# Designing a nanobody against an NADH dehydrogenase assembly factor

The target was NADH dehydrogenase [ubiquinone] 1 alpha subcomplex assembly factor 3 from Micromonas.

Target sequence: MGAGGSSVIDTYTERGFVVGGVEHRGSVFLYQDMTLLWKVKDIAEVTQASLTAAHALRPPPDLLIVGCGARIGALPRETAEFFRDGETAVEVLDTPNAVATYNILVQEGRSVAAAMILPRTEG

Starting nanobody, numbered sequentially along its chain: QVQLQESGGGLVQAGGSLRLSCAASGITFSGYILAWYRQTPGKQRERIAIISSKGITDYVDSVKGRFTISRDDAKNTMYLQMNSLIPEDTAVYYCNLIGYRRKSTEQFWGRGTQVTVSS

A model of the two together, with the target as the first chain:
Amino acid sequence: MGAGGSSVIDTYTERGFVVGGVEHRGSVFLYQDMTLLWKVKDIAEVTQASLTAAHALRPPPDLLIVGCGARIGALPRETAEFFRDGETAVEVLDTPNAVATYNILVQEGRSVAAAMILPRTEG
Amino acid sequence: QVQLQESGGGLVQAGGSLRLSCAASGITFSGYILAWYRQTPGKQRERIAIISSKGITDYVDSVKGRFTISRDDAKNTMYLQMNSLIPEDTAVYYCNLIGYRRKSTEQFWGRGTQVTVSS
């Protein structure tokens, strides 16, 4: 149960993520009780600027879970280096694993945010 | 030194059961997230089950209802009970220990145990 302000991701579809019973079409950023549409559609597009919310929030999250789509990928080097010296550890997972991990961390009461790209079907 | 050792793998007939264990030395499981992965040749490792430090679990759809992850932190051991096995479950199964810390993540892996399900 998400008591105290953090929302779990209920489910996702090819079009979006369901949080608190509400569908958000496209990629999302979550922290505490906020869900924001995120314009990033591919892990290669992730920059410091596209993750500005991780810097603006107080308190800053201990962890940021990035769901990078259907296949595991990596943050661009510049983006990864930007977060290495900060207060937030970044973990990149394929989106199905990222959702499960984020939800578990929320349910354990951990300080965690999520940035999730839809796991689109690919061949 | 941290070492994770899987056991309980082997050959089993379809419809059968196996119980995998993962024992740790050099680290205690307490406070860590634990997971089971599996891998078939030519494919990426797939996480199939995860259990949090407080016992919250999640499973991929392909094993949900058939596999059960559990932990016994007093014995420093994790288990995977695998029921209703099918040939598609044939893989090397890996124990994974995950520590999410404020400024870093920490992972440890076992060497893997082979599970072969014959039709």

Every structure and effect reported here came from computational prediction of the interface, not from measurement.

## CDR2 and the target helix around Glu108

The first mutant combined K54D and Y100R. In the binder's CDR2, Lys54 had hydrogen-bonded to target Glu108. In CDR3, Tyr100 had rested against target Leu63, Glu91, Thr101 and Leu105, its backbone bonded to Arg110. With both replacements swapped in, the nanobody ended up a far weaker predicted binder. No reliable complex emerged, perhaps because aspartate repelled the glutamate and arginine suited the partly nonpolar patch poorly. The starting design remained the current lead.

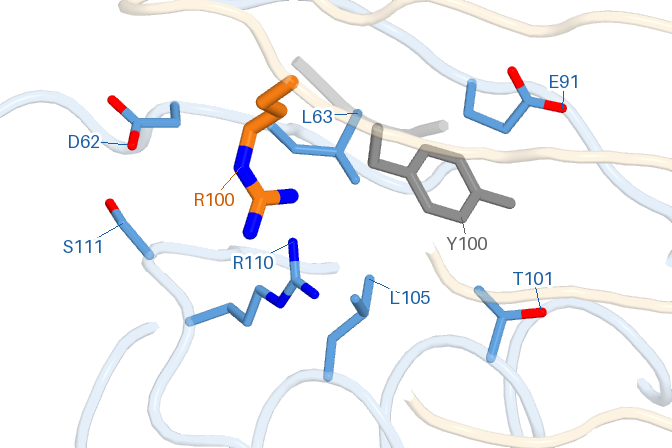
Y100R, with the old side chain gray, the new one orange, and target residues including Leu63, Glu91 and Leu105 blue. Each close-up shows one of several predicted models, with close polar atoms joined by dashes; only those that persist from model to model count as bonds in the text.

S52Q and K54L replaced binder residues that had both touched and hydrogen-bonded to target Glu108. This mutant gave a large loss in predicted affinity. Its placement was uncertain, but glutamine may have crowded the glutamate, and leucine offered it no polar side chain.

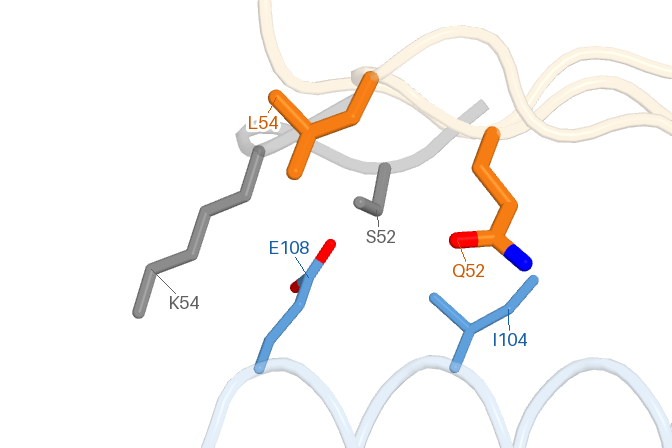
S52Q and K54L beside target Ile104 and Glu108.

S52A and S53G removed the binder hydroxyls that had bonded to target Glu108. With these made, the nanobody was predicted to bind about equally well, and the lead stood. Ala52 still touched the glutamate and Gly53 kept a backbone bond to it, while binder Ile33 and Ile56 gained contacts with target Leu105 and Glu108, respectively. The hydroxyls were apparently dispensable, or the added packing compensated.

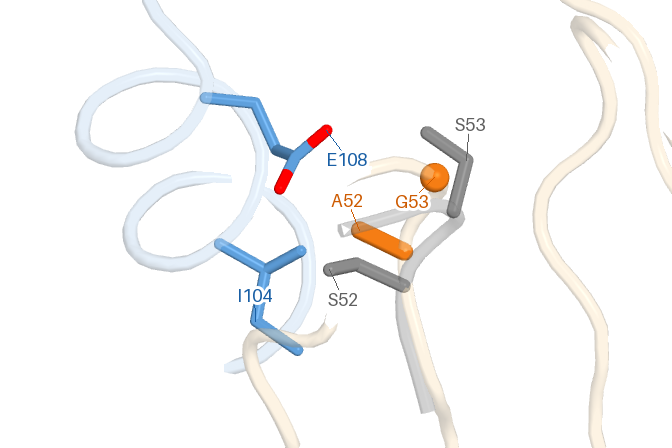
S52A and S53G beside target Ile104 and Glu108.

## CDR3 and CDR2 across the target's strands and helix

K54S shortened a binder side chain lying against target Glu108, while K103R changed a lysine that had only grazed target Gly86 and Ala89. Swapping them in left predicted binding much like the lead's, and neither was kept. Binder Ser54 hydrogen-bonded to target Glu108, and binder Arg103 reached Glu87, although Ser52 lost its packing. Serine seemed an adequate polar substitute.

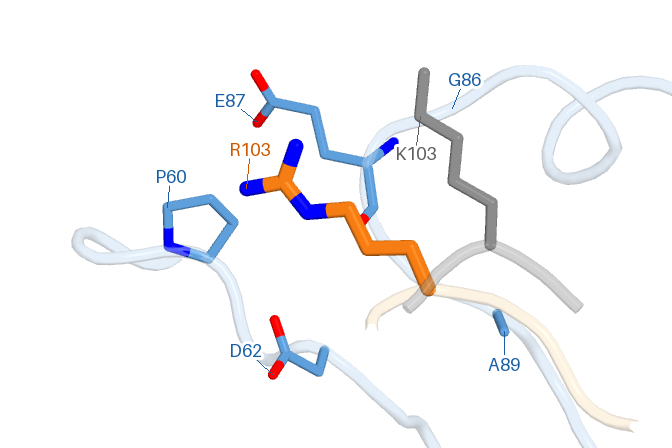
K103R near target Asp62, Gly86, Glu87 and Ala89.

T105S removed a methyl group from binder Thr105, which had touched and hydrogen-bonded to Glu91 on a target strand. The mutant showed a loss in predicted affinity. No dependable structure resulted, but since serine retained a hydroxyl, the methyl probably mattered for packing or loop shape.

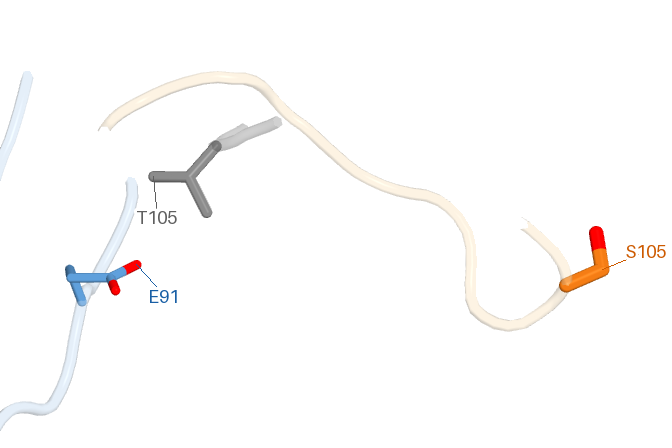
T105S beside target Glu91, with the mutant laid onto the earlier design's pose.

Y100K took the binder's aromatic ring away from target Leu63 and Leu105, and S104T altered a serine that had brushed target Ala89. Once these were made, the nanobody was expected to bind far worse. It could not be placed with confidence. Losing the ring seemed the likelier cause, as a flexible, charged lysine would reproduce its broad packing poorly.

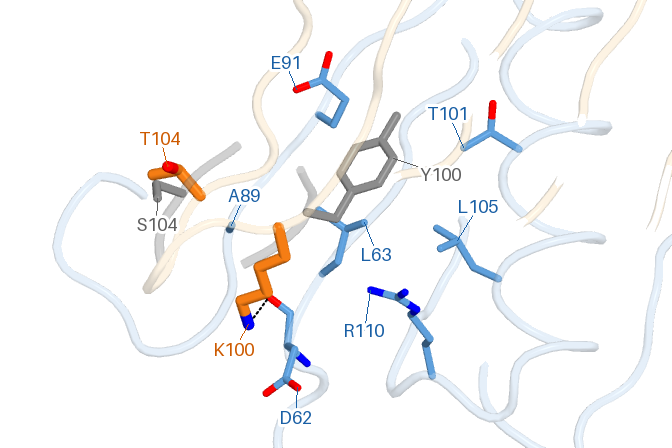
Y100K and S104T near target Leu63, Ala89, Glu91 and Leu105.

K54S was next paired with I56L, at binder positions that had contacted target Glu108 and Gln107, respectively. After the swap, the nanobody ended up with about the lead's predicted affinity, and the pair was set aside. Its Ser54 bonded to the glutamate and Leu56 still lay against the glutamine, suggesting that both roles were preserved.

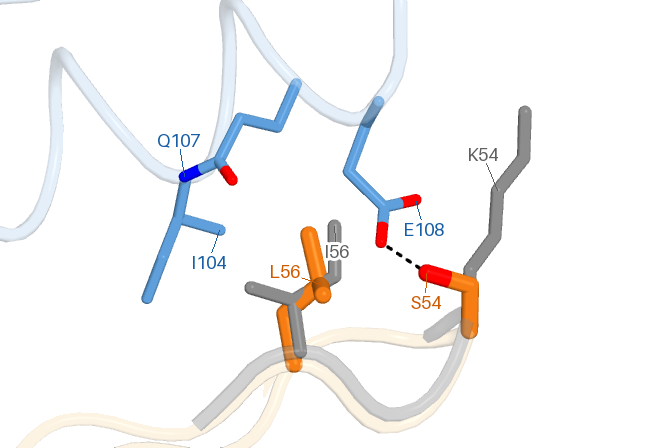
I56L and K54S beside target Ile104, Gln107 and Glu108.

S53Y enlarged a binder serine bonded to target Glu108, and Y100R replaced the ring lying on target Leu63 and Leu105. The result was a large predicted affinity loss. Without a trustworthy pose, crowding in CDR2 could not be separated from lost aromatic packing in CDR3.

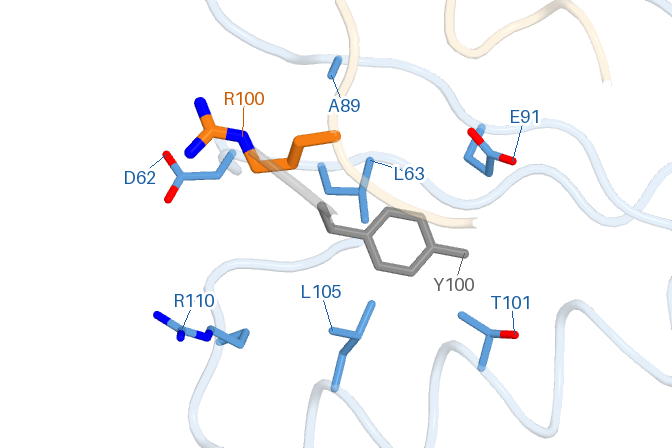
Y100R among target Leu63, Glu91, Thr101 and Leu105.

Y100R, removing the same ring, was then combined with I33L in CDR1, where binder Ile33 had scarcely reached target Ile104 and Leu105. With both made, the nanobody was predicted to bind worse. It shifted on the target: its Leu33 met Leu105 and its Ile56 met Ile104, but Arg100 merely skimmed target Ala89. The added helix contacts apparently could not make up for the tyrosine.

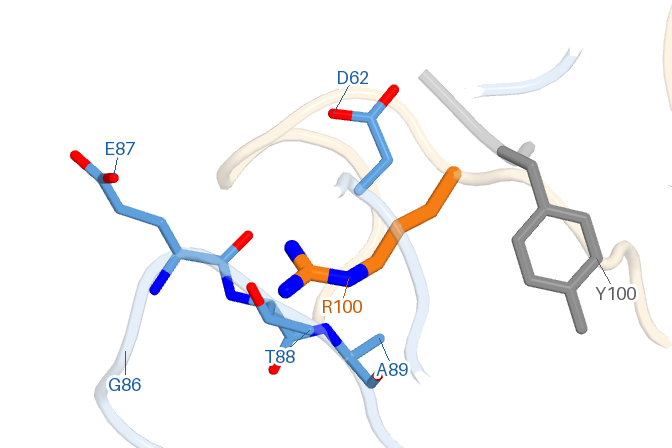
Y100R near target Asp62, Glu87 and Ala89, with the old binder laid onto the new pose.

## The acidic flanks at target Glu108 and Asp62

S52Y and K54Y put aromatic rings at binder positions that had hydrogen-bonded to target Glu108. Swapping them in produced a far weaker predicted binder. No convincing arrangement was found, possibly because the rings were too bulky for a loop so close to the helix.

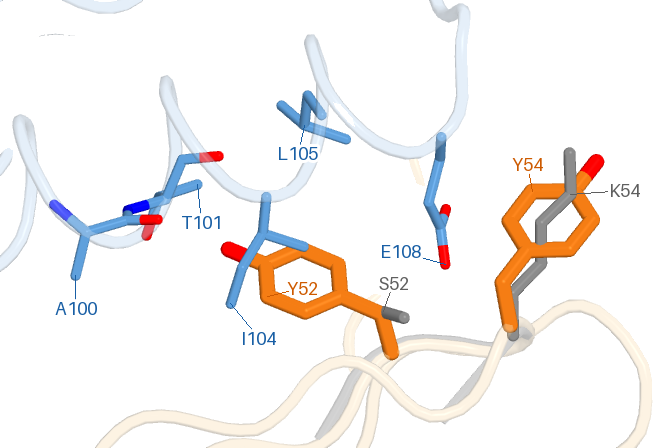
S52Y and K54Y near target Ile104, Leu105 and Glu108, with the mutant laid onto the earlier design's pose.

K54F and R102L each removed a positive charge. Binder Lys54 had contacted target Glu108, while Arg102 had formed a salt bridge with target Asp62 and a backbone bond with Ala89. This mutant lost predicted affinity. Its contacts were unresolved, though nonpolar groups facing acidic residues were a plausible cause.

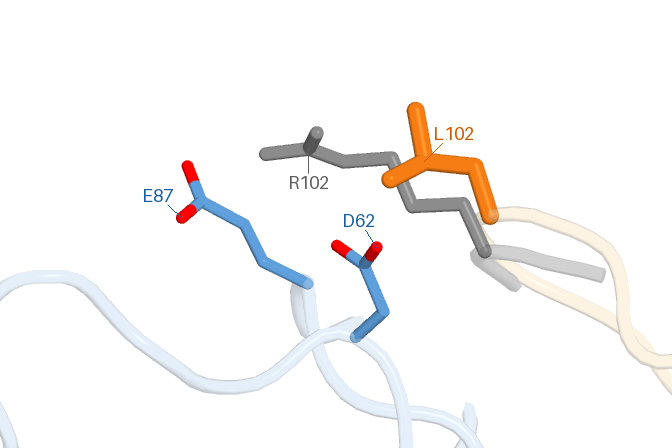
R102L beside target Asp62 and Glu87.

S104K lengthened a binder residue that had only grazed target Ala89. With this replacement, the nanobody was expected to bind about as well as the lead, which stayed unchanged. The lysine hardly touched the target either, probably leaving its charge in solvent.

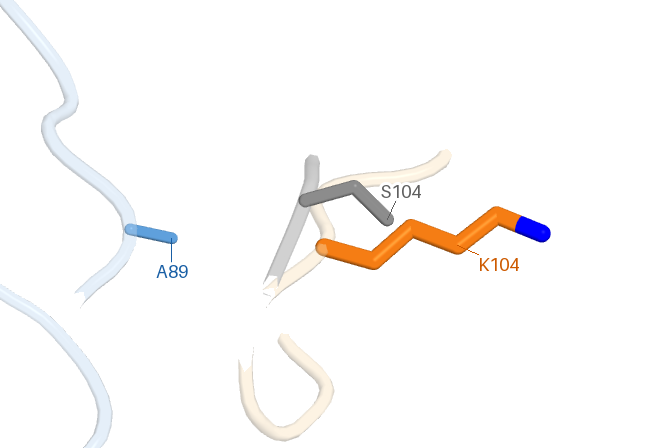
S104K near target Ala89.

S52D replaced the binder serine hydrogen-bonded to target Glu108. With aspartate swapped in, the nanobody ended up far weaker in predicted binding. No reliable pose remained. This single replacement showed that position 52 was sensitive in itself, likely through charge repulsion, crowding or both.

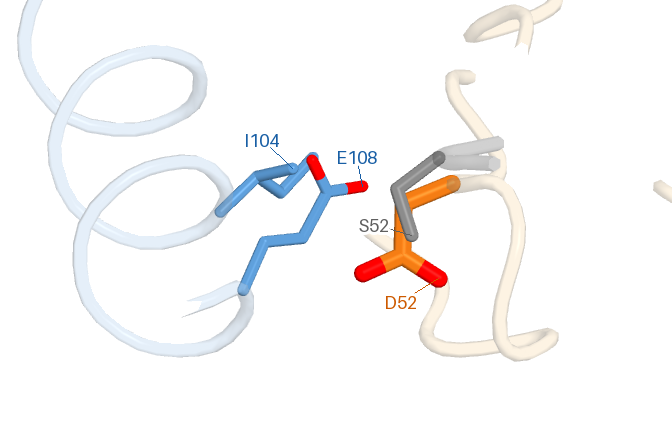
S52D beside target Ile104 and Glu108.

## CDR3 along target Glu87 to Glu91, and CDR1 at the helix

T105I exchanged the binder threonine bonded to target Glu91 for a larger, nonpolar residue that was also beta-branched. The mutant gained predicted affinity and became the current lead. Ile105 packed against target Leu63, Ala89 and Glu91, and binder Tyr100 now hydrogen-bonded to Glu91, although Lys54 lost its bond to the target backbone. Broader nonpolar contact probably outweighed the hydroxyl, consistent with the earlier result for serine.

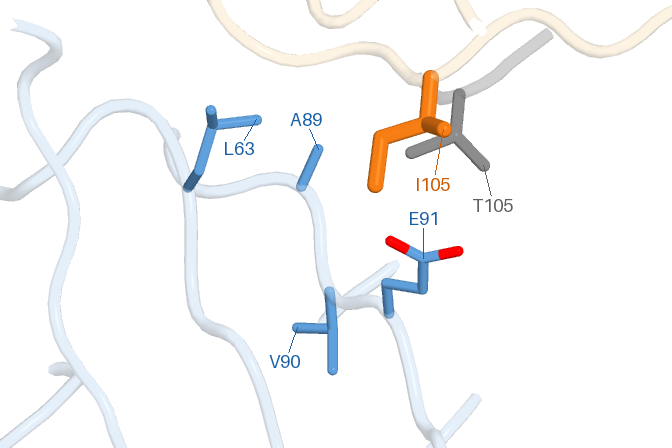
T105I against target Leu63, Ala89, Val90 and Glu91.

R101G and K103A trimmed this lead's CDR3, where Arg101 had lightly touched target Leu63 and Arg110, and Lys103 lay against target Glu87. With both made, the nanobody was predicted to bind better, and both were carried forward. Gly101 formed a backbone hydrogen bond to target Arg110, while Ala103 kept the Glu87 contact. Removing a positive charge near the target arginine may have helped, but neither replacement was tested alone.

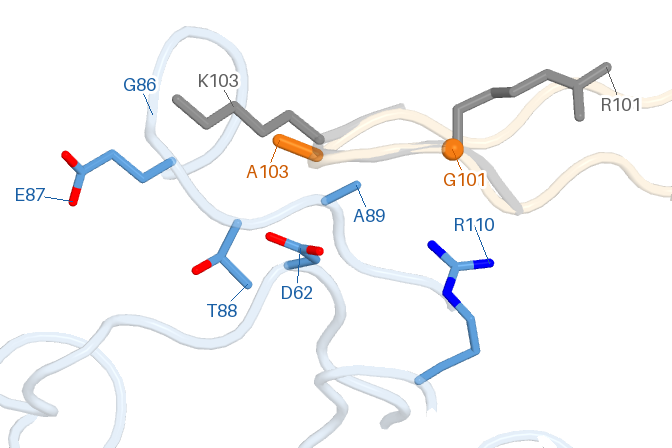
K103A and R101G near target Asp62, Glu87 and Arg110.

I105T restored threonine where the binder's isoleucine had covered target Leu63, Ala89 and Glu91. Swapping it back made a far weaker predicted binder, so isoleucine stayed. Threonine hardly reached those residues, and despite added CDR2 contacts, binder Tyr100 lost its bond to Glu91 and framework contacts with target Ile72 and Asn97 thinned. The isoleucine seemed to help seat the wider interface.

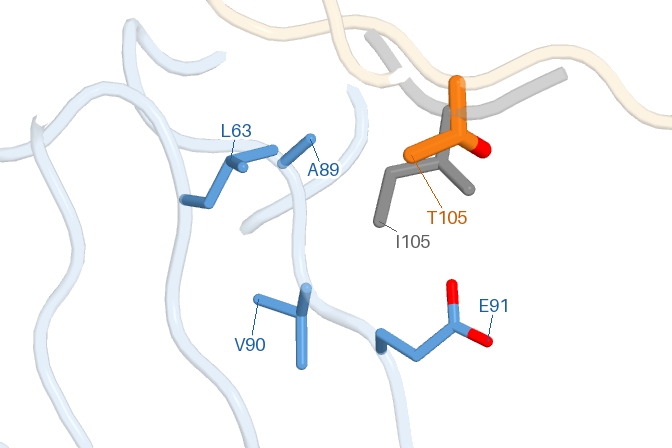
I105T against target Leu63, Ala89, Val90 and Glu91.

I33F and A103R enlarged binder Ile33, which had skimmed target Ile104, Leu105 and Glu108, and binder Ala103, which had touched target Glu87. The mutant showed a predicted affinity gain and became the lead. Phe33 packed against those helix residues, and Arg103 reached target Asp62 as well as Glu87, while binder Ile50, Ser53 and Ile56 gave up some helix contacts. Fuller aromatic packing, a positive charge near acidic loops, or both could have been responsible.

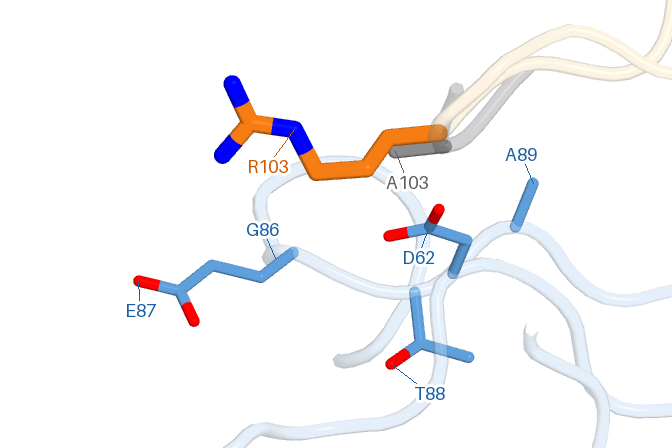
A103R near target Asp62, Glu87 and Ala89.

S104N and I105P changed binder Ser104, marginally in contact with target Leu63 and Ala89, and Ile105, which now spanned target Leu63, Ala89, Val90 and Glu91. With these made, the nanobody was expected to bind far worse, and neither was kept. Asn104 found no stable partner, Pro105 only brushed target Ala89 and Glu91, and contacts with target Ile72 and Glu87 disappeared. Proline probably reduced packing and distorted the loop, though asparagine may have contributed.

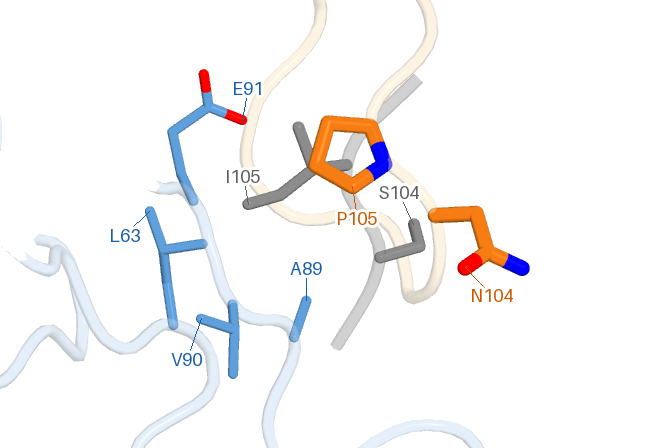
I105P and S104N beside target Leu63, Ala89, Val90 and Glu91.

## The whole interface

The best design carried I33F, R101G, K103R and T105I relative to the start, and was predicted to bind far better, with a confidently modelled interface.

Final sequence: QVQLQESGGGLVQAGGSLRLSCAASGITFSGYFLAWYRQTPGKQRERIAIISSKGITDYVDSVKGRFTISRDDAKNTMYLQMNSLIPEDTAVYYCNLIGYGRRSIEQFWGRGTQVTVSS

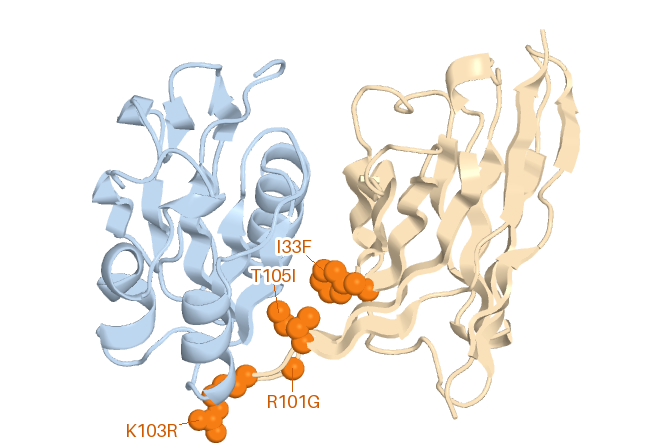
The final complex, with the target pale blue, the binder pale orange and the side chains that differ from the start as orange spheres.

The predictions favored a CDR3 with tyrosine at binder position 100, bridging target Leu63, Glu91 and Leu105, and a branched nonpolar isoleucine at 105, covering the target strands. They also favored phenylalanine at 33 against the helix, glycine at 101 and arginine at 103 near target Asp62 and Glu87, although each of these arrived with another replacement.

Around target Glu108, the favored designs had small, uncharged residues at binder positions 52 and 53, and lysine or serine served at 54. Binder Gln44, Arg47 and Asp58 contacted target Ile72, Asn97 and Ala100, respectively, but were never varied. Binder position 56 tolerated leucine, and 104 tolerated lysine.

The predictions disfavored aspartate at binder position 52 and serine or threonine at 105. From paired replacements only, they also argued against basic residues at 100, bulky residues at 52 or 53, acidic or hydrophobic residues at 54, leucine at 102 and proline at 105.